The starting design is a nanobody that sits against a largely helical surface of a ParB N-terminal domain-containing protein from Kiloniella litopenaei. The structures described here are predictions, and every effect on binding is a computed judgement of a modelled interface, with nothing measured.

Target sequence: MKISKSSGKLFPIKKMLIKLLGIDRFGRKKVLKVHTLNIDEIYVPAGRRKELDPEKLKLTADKIMEETEQNPISVRQGKGRYVLLRGVHRLEARKALGETTIKGHILQAKQR

Starting nanobody: EVQLVESGGGLVQAGGSLRLSCVASGITIGNKMMAWYRQPPGNERDWVATIISRFTFYADSVKGRFTVSRDNAKNTLYLQMNSLEPEDTATYYCWDGDTRIWGQGTLVTVSS

Co-folded model of the target and the binder:
């Protein structure tokens, strides 16, 4: 990916850095590491489970099979397991497809 | 207590058909994610098929030959297996996606 201009607009390489390295909108480094997580270690809270829409789950599974859905989920470290923060359809779709792992960000709790 | 009990396994000739059943107790199958897995002798457990709501998903190796379904009145999950091949020989397990509980398994042997 090449930078075509040096202006203050968000260039393709800066957009890729935001995706890969987690740099915030001010250019400050916020590294978001992508981990490979075992699906069996991820707890889905009741609130997230209630958001599960079978139609959207089917569409998400189709995108996974077409390799067009690659966004990592977000979890936090819980007691003895991860707790899902975002990505219930991506998680449940991969589970429904018999997959055992998923890519995710492990986010820190804001407060202890 | 949640319990899954598989039945219907047995010895069948290649090219034959067999229907497996999984009776659930302690939960209502409803529209929940339920799946079939199989463990060939001396190998790891492999995903076969999943049903959630009205949607079904299949491993490539069984697509077009196997059909997962359920009968909510009987609280039972089914796997219809057609055009069986010796490679389908395995212990077949029922799995509940919410509780992650496994059944005891039912053996299917496909002879040449």
């Amino acid at each position: 990916m090449k930078i075509s201009k040096s202006s203050g607009k968000l260039f393709p390489i800066k957009k890729m850095l935001i995706k890969l390295l987690g740099i915030d909108r001010f250019g400050r480094k916020k590294v978001l590491k992508v981990h490979t997580l075992n699906i069996d270690e991820i707890y889905v809270p009741a609130g997230r489970r209630k958001e599960l829409d079978p139609e959207k789950l089917k569409l998400t599974a189709d995108k996974i099979m077409e390799e067009t859905e690659q966004n990592p989920i977000s979890v936090r470290q819980g007691k003895g397991r991860y707790v899902l923060l975002r990505g219930v359809h991506r998680l449940e779709a991969r589970k429904a497809l018999g997959e055992t792992t998923i890519k995710g960000h492990i986010l820190q709790a804001k407060q202890r | 207590e949640v319990q899954l009990v598989e039945s219907g396994g047995g010895l069948v000739q290649a090219g034959g058909s067999l229907r497996l059943s999984c009776v659930a107790s302690g939960i209502t199958i409803g529209n929940k994610m339920m799946a079939w897995y199989r463990q060939p002798p001396g190998n790891e457990r492999d995903w076969v098929a999943t049903i959630i709501s009205r949607f079904t998903f299949y491993a490539d190796s069984v697509k077009g030959r196997f059909t997962v379904s359920r009968d909510n009145a009987k609280n039972t999950l089914y796997l219809q297996m057609n055009s069986l091949e010796p490679e389908d020989t395995a212990t077949y397990y029922c799995w509940d996606g919410d509780t992650r509980i496994w059944g005891q398994g039912t053996l299917v042997t496909v002879s040449s």

Numbering runs sequentially along each chain, without an antibody numbering scheme. In the binder's CDR2, Ile52, Ser53, Phe55 and Phe57 cover the target helix that carries Pro54, Leu57, Lys58 and Ala61, while Arg54 forms a salt bridge with target Glu55. Binder Met33 in CDR1, Trp47 in the framework and Thr50 in CDR2 meet a second stretch of the target, from Glu92 to Gly98. In CDR3, Trp95 and the backbone of Gly97 contact target Lys95, Asp98 pairs with target Arg49, and Arg100 hydrogen-bonds to the backbone of target Ile39, Asp40 and Ile42.

The first mutant combines p.Ile52Phe in CDR2 with p.Arg100Asn in CDR3 and is predicted to improve binding. Ile52 touches only target Leu57, whereas the larger phenyl ring also reaches target Leu52 and Pro54. Asn100 gives up the arginine's hydrogen bonds and just grazes target Asp40, but it also removes a positive charge from beside target Lys95. Fuller hydrophobic packing, less repulsion or both could account for the gain. This mutant becomes the working design.

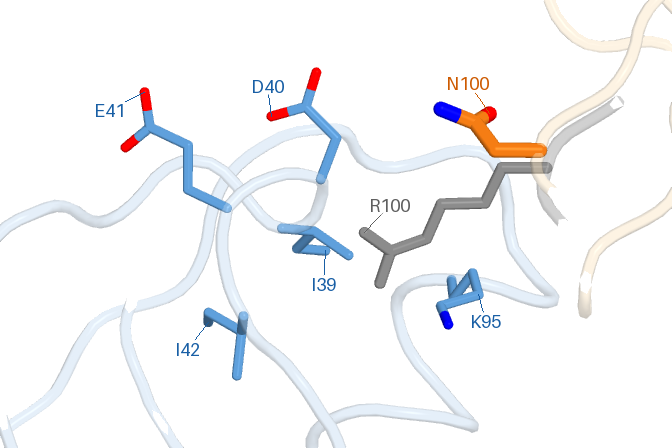
Binder p.Arg100Asn near target Ile39 to Ile42 and Lys95, with the old side chain gray, the new one orange and target residues blue. In every panel, a dashed line is a polar contact in that particular model; the description keeps to bonds found in a majority of the models.

On its own, p.Met33Asp in CDR1 is predicted to impair binding severely. Methionine lies against target Glu92, Lys95 and Ala96, and with aspartate the model finds no dependable placement for the binder. A short carboxylate probably cannot replace that packing and may repel Glu92. Met33 stays.

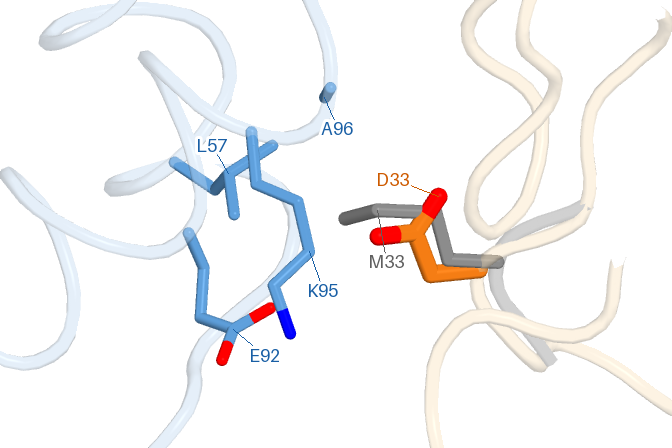
Binder p.Met33Asp with target Leu57, Glu92, Lys95 and Ala96.

A large predicted loss of binding follows when the reversion p.Phe52Ile is paired with p.Phe57Asp, also in CDR2. The binding mode becomes uncertain. Phe57 spans target Leu57, Lys58, Ala61, Ala96 and Leu97, a mostly nonpolar patch where a charge would be costly to bury. Since the starting design accommodates Ile52, the aspartate is the likelier cause, though it is not tested alone.

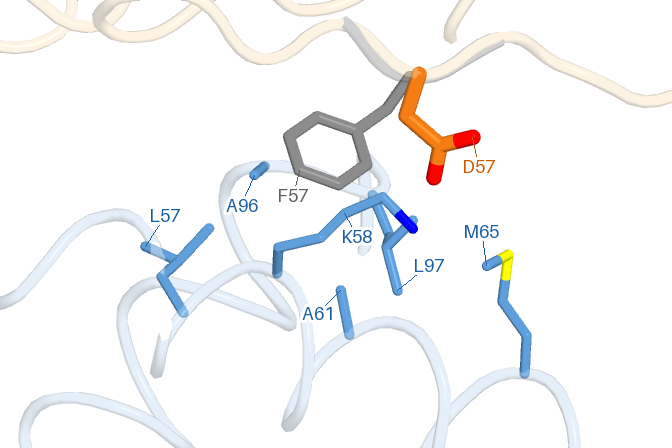
Binder p.Phe57Asp, laid onto the earlier design's pose, with target Leu57, Lys58, Ala61, Met65, Ala96 and Leu97.

The CDR3 substitution p.Gly97Ser is predicted to leave binding essentially unchanged. In the working design Gly97 only brushes target Lys95. Serine makes similarly faint contact with Lys95 and Glu92, while binder Met33 loses its packing on Lys95. There appears to be room for a small side chain, but this one forms no steady bond, and it is not adopted.

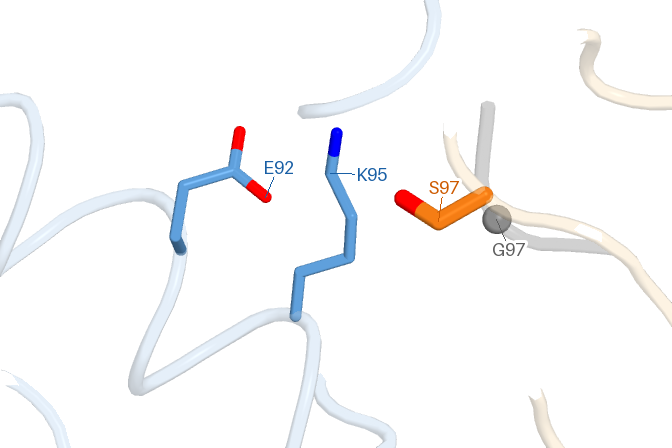
Binder p.Gly97Ser beside target Glu92 and Lys95.

Together, p.Met33Gln and p.Phe52Trp are predicted to impair binding greatly. Gln33 keeps the packing on target Ala96 and hydrogen-bonds to its backbone and to Glu92. Trp52 still touches target Leu52 and Leu57 but trades Pro54 for Glu92, and binder Phe57 loses contact with target Leu57. The bulkier indole may disturb the hydrophobic packing, or the amide may be a poor substitute for methionine. Either way, the new hydrogen bonds do not compensate, and both substitutions are dropped.

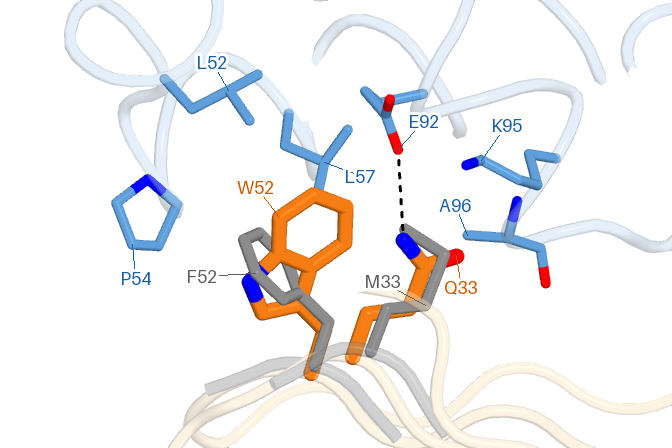
Binder p.Met33Gln and p.Phe52Trp among target Leu52, Pro54, Leu57, Glu92, Lys95 and Ala96.

The mutant carrying p.Phe52Leu and p.Gly97Arg is also predicted to impair binding sharply, and it has no reliable modelled position on the target. Leucine offers less surface to target Leu52, Pro54 and Leu57 than the ring does. Arginine puts a long, positive side chain where glycine sits next to target Lys95. Either could contribute, and the working design keeps neither.

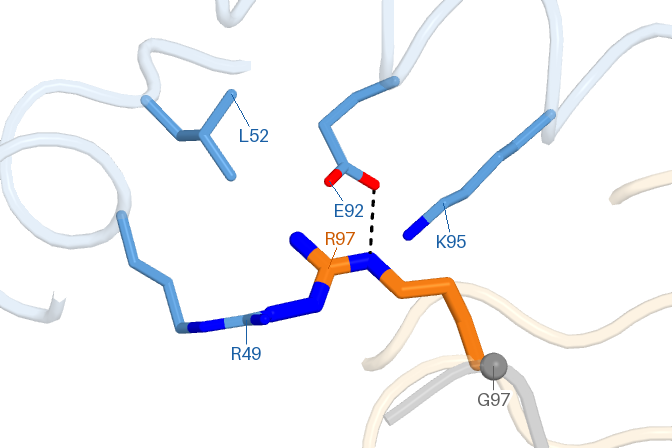
Binder p.Gly97Arg with target Arg49, Leu52, Glu92 and Lys95.

With p.Ser53Leu in CDR2, the prediction is impaired binding. Leucine rests on target Pro54 just as serine does, but its neighbours give way: binder Phe52 loses Pro54, and binder Phe57 loses target Leu57. A backbone hydrogen bond from binder Gly97 to target Lys95 returns without offsetting this. The extra bulk seems to nudge both rings out of place, so Ser53 is retained.

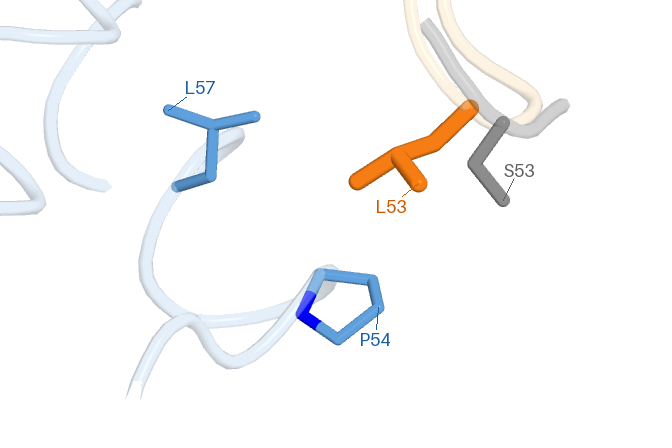
Binder p.Ser53Leu next to target Pro54 and Leu57.

Combining p.Met33Arg, p.Ser53Arg and p.Phe57Val is predicted to impair binding heavily. No convincing complex emerges. The arginines introduce bulk and charge where Met33 meets target Lys95 and Ala96 and where Ser53 meets target Pro54, while valine is probably too short to cover the patch beneath Phe57. Their separate effects cannot be resolved, and all are discarded.

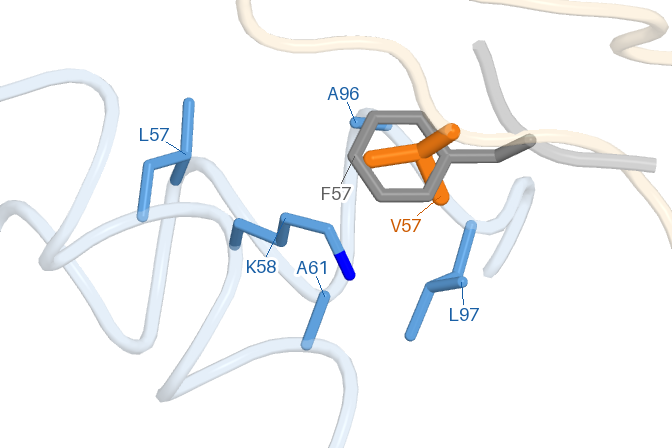
Binder p.Phe57Val with target Leu57, Lys58, Ala61, Ala96 and Leu97.

The set p.Phe57His, p.Asp98Met and p.Asn100Tyr is likewise predicted to impair binding by a wide margin, leaving the binder's placement in doubt. Histidine keeps a ring at position 57, but a smaller and more polar one. Methionine cannot form the salt bridge that Asp98 makes with target Arg49, and tyrosine adds bulk where Asn100 hardly meets target Asp40. The first two remove more established interactions, so they are the more plausible causes. The working design is unchanged.

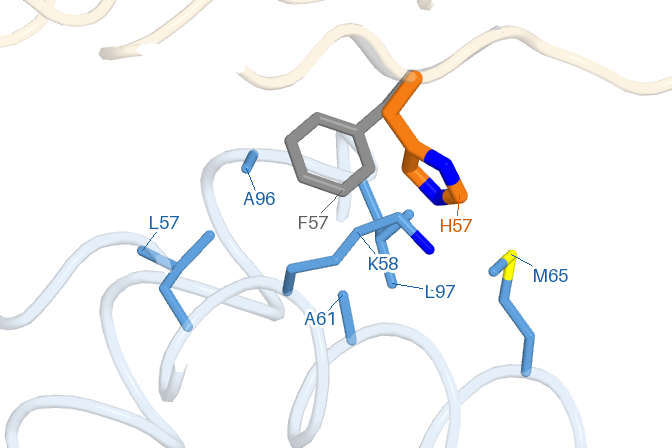
Binder p.Phe57His, laid onto the earlier design's pose, with target Leu57, Lys58, Ala61, Met65, Ala96 and Leu97.

Next come p.Met33Leu and p.Arg54Lys, a pair predicted to impair binding. Lys54 preserves the salt bridge with target Glu55, but Leu33 touches only target Ala96, losing Glu92 and Lys95. This suggests that the reach of methionine's unbranched chain matters as well as its hydrophobicity, although the lysine may share in the loss. Neither is carried forward.

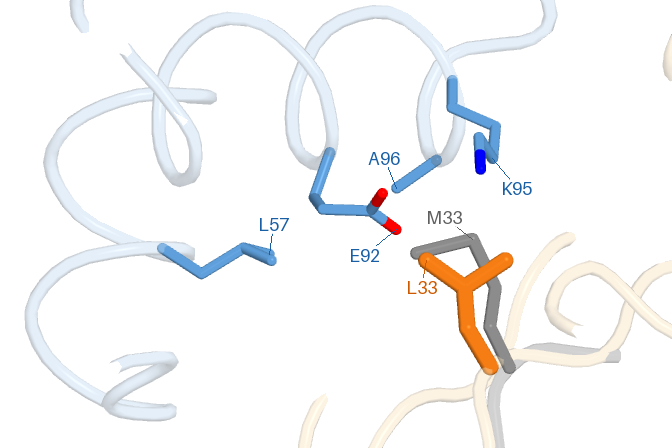
Binder p.Met33Leu with target Leu57, Glu92, Lys95 and Ala96.

The single substitution p.Gly97Asn is predicted to improve binding. In place of glycine's faint contact, asparagine hydrogen-bonds to both target Glu92 and Lys95, although binder Met33 stops packing on Glu92. An amide can donate to a carboxylate and accept from an amine, which suits this oppositely charged pair. It apparently reaches partners that serine only skims, without the length and charge of arginine. Asn97 joins the working design.

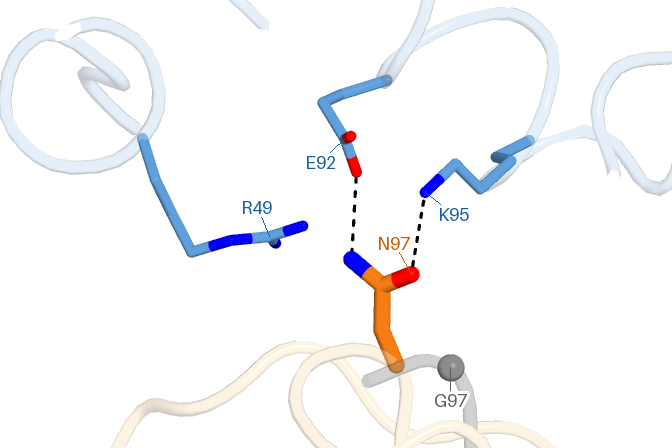
Binder p.Gly97Asn with target Arg49, Glu92 and Lys95.

Binding is predicted to be greatly impaired by p.Phe52Trp with p.Phe55Gly in CDR2. The model no longer settles on a trustworthy arrangement. Glycine removes the ring that covers target Pro54, Glu55 and Lys58, while tryptophan enlarges the one over target Leu52, Pro54 and Leu57. Both mutants with Trp52 so far fare poorly, but each has another substitution, so the case against it is only suggestive. Both phenylalanines stay.

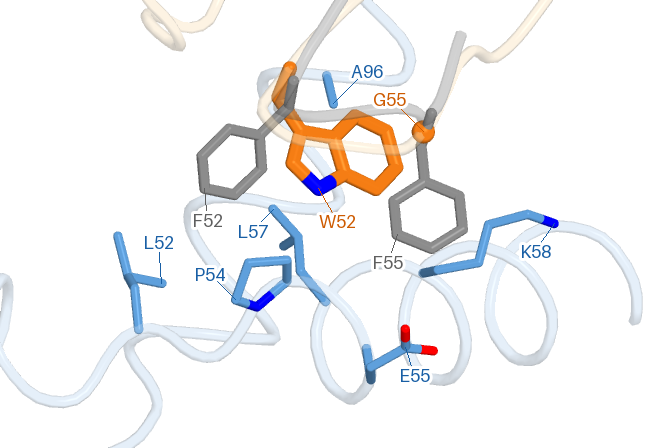
Binder p.Phe52Trp and p.Phe55Gly with target Leu52, Pro54, Glu55, Leu57, Lys58 and Ala96.

A mutant with p.Thr28Asp in CDR1, p.Phe55Tyr and p.Phe57Tyr is predicted to improve binding. Position 28 has no steady target contact before or after. Tyr55 keeps the packing on target Glu55 and Lys58, lets go of Pro54, and adds a hydrogen bond to Glu55. Tyr57 lies on target Ala61, Met65 and Leu97 and hydrogen-bonds to Asp62 and the backbone of Lys58. Binder Phe52 shifts from target Leu52 and Pro54 to Lys58 and Ala96, while binder Met33 exchanges target Lys95 for Glu92.

Tyrosine plausibly suits this helix because its ring covers nonpolar surface while its hydroxyl reaches the acidic residues alongside. No substitution here is isolated, however, and all three enter the working design.

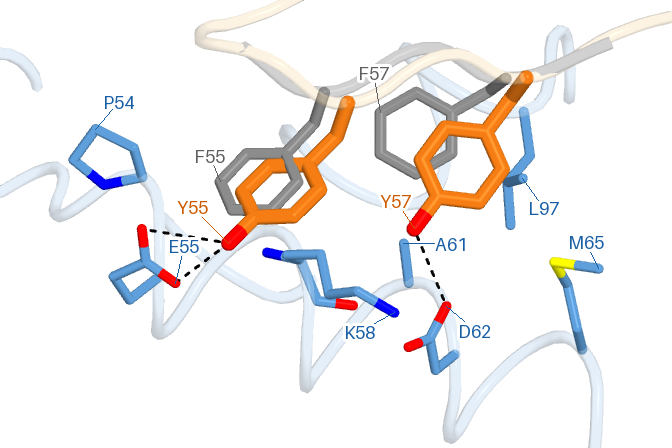
Binder p.Phe57Tyr and p.Phe55Tyr with target Pro54, Glu55, Lys58, Ala61, Asp62, Met65 and Leu97.

From this design, p.Met33Lys, p.Tyr57Val and p.Asp98Tyr are together predicted to impair binding severely. Where the binder would sit becomes unclear. Lysine brings a charge to the contact with target Glu92 and Ala96, valine lacks both the ring and the hydroxyl of Tyr57, and Tyr98 forfeits the salt bridge to target Arg49. Any of these could be damaging, and none is kept.

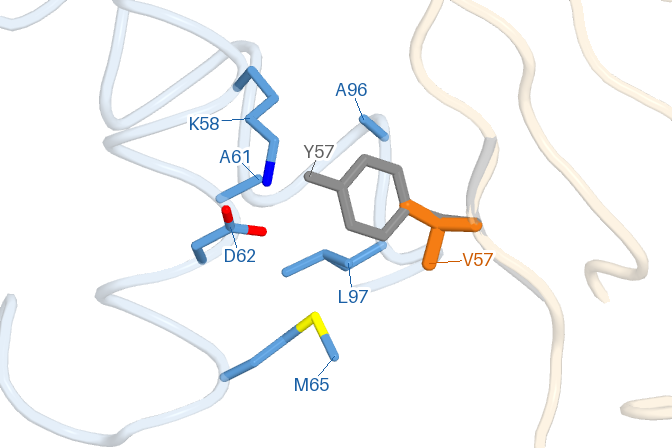
Binder p.Tyr57Val, laid onto the earlier design's pose, with target Lys58, Ala61, Asp62, Met65, Ala96 and Leu97.

The prediction for p.Arg54Asp, p.Tyr55Asp and p.Asp98Asn is strongly impaired binding, again without a well-defined complex. Arg54 and Tyr55 both bond to target Glu55, so aspartates there would be expected to turn attraction into repulsion. Asn98 also removes the charge that pairs with target Arg49. Poor charge matching is a reasonable reading, though the lost ring may count too. The mutant is set aside.

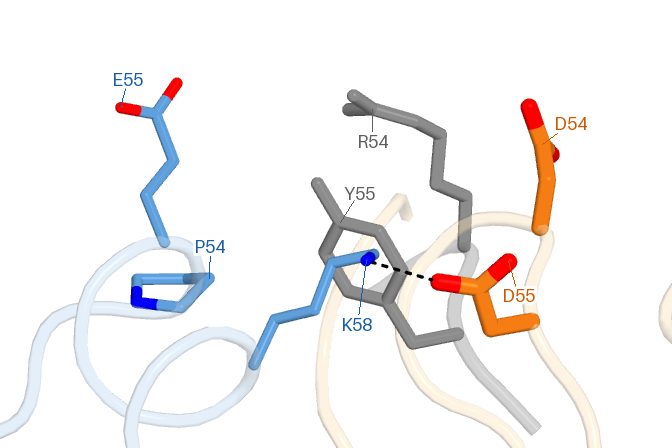
Binder p.Tyr55Asp and p.Arg54Asp with target Pro54, Glu55 and Lys58.

Pairing p.Tyr55Lys with the reversion p.Tyr57Phe is predicted to impair binding markedly, and the modelled placement is unreliable. Phe57 cannot make the hydroxyl's bonds to target Asp62 and the Lys58 backbone, but earlier designs accommodate it, which points toward position 55. Lysine there might pair with target Glu55, yet it removes a ring and brings a positive charge close to target Lys58. Both tyrosines are retained.

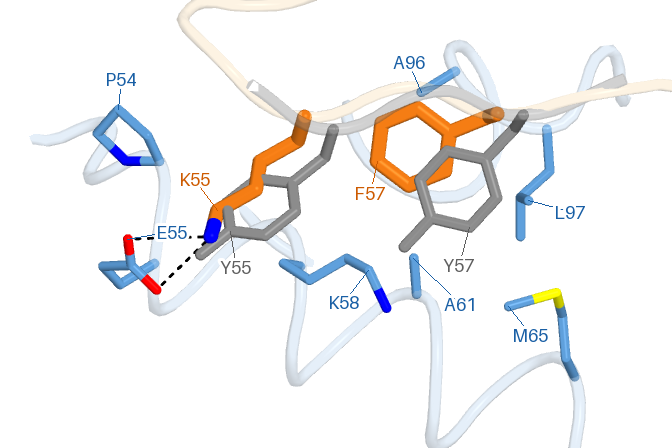
Binder p.Tyr57Phe and p.Tyr55Lys with target Pro54, Glu55, Lys58, Ala61, Met65, Ala96 and Leu97.

The best design overall carries p.Thr28Asp, p.Ile52Phe, p.Phe55Tyr, p.Phe57Tyr, p.Gly97Asn and p.Arg100Asn. It is predicted to bind far better than the starting design, and its interface is modelled with confidence.

Final nanobody: EVQLVESGGGLVQAGGSLRLSCVASGIDIGNKMMAWYRQPPGNERDWVATIFSRYTYYADSVKGRFTVSRDNAKNTLYLQMNSLEPEDTATYYCWDNDTNIWGQGTLVTVSS

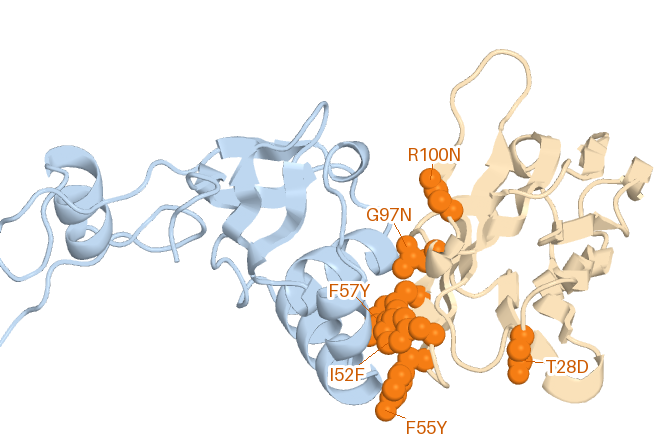
The whole final complex, with the target pale blue, the binder pale orange and side chains that differ from the start shown as orange spheres.

For this target, the predictions favor an aromatic CDR2: Phe52 over target Leu57, Lys58 and Ala96, Tyr55 against target Glu55 and Lys58, and Tyr57 across target Ala61, Met65 and Leu97 with a bond to Asp62. They favor a small residue at binder position 53 and a flexible, nonpolar methionine at 33. Binder Trp47 on target Leu97 and Gly98, and Thr50 on target Ala96, persist in the final interface but were never varied. Around this core, the favored polar contacts are binder Arg54 with target Glu55, binder Asp98 with target Arg49, and the neutral amide of binder Asn97 between target Glu92 and Lys95. Asp28 and Asn100 have no demonstrated benefit of their own.

The predictions argue most directly against aspartate at binder position 33 and the added bulk of leucine at 53. On the weaker evidence of combined substitutions, they also disfavor other replacements of Met33, tryptophan at 52, small or charged residues at 55 and 57, arginine at 97, and the loss of either salt bridge.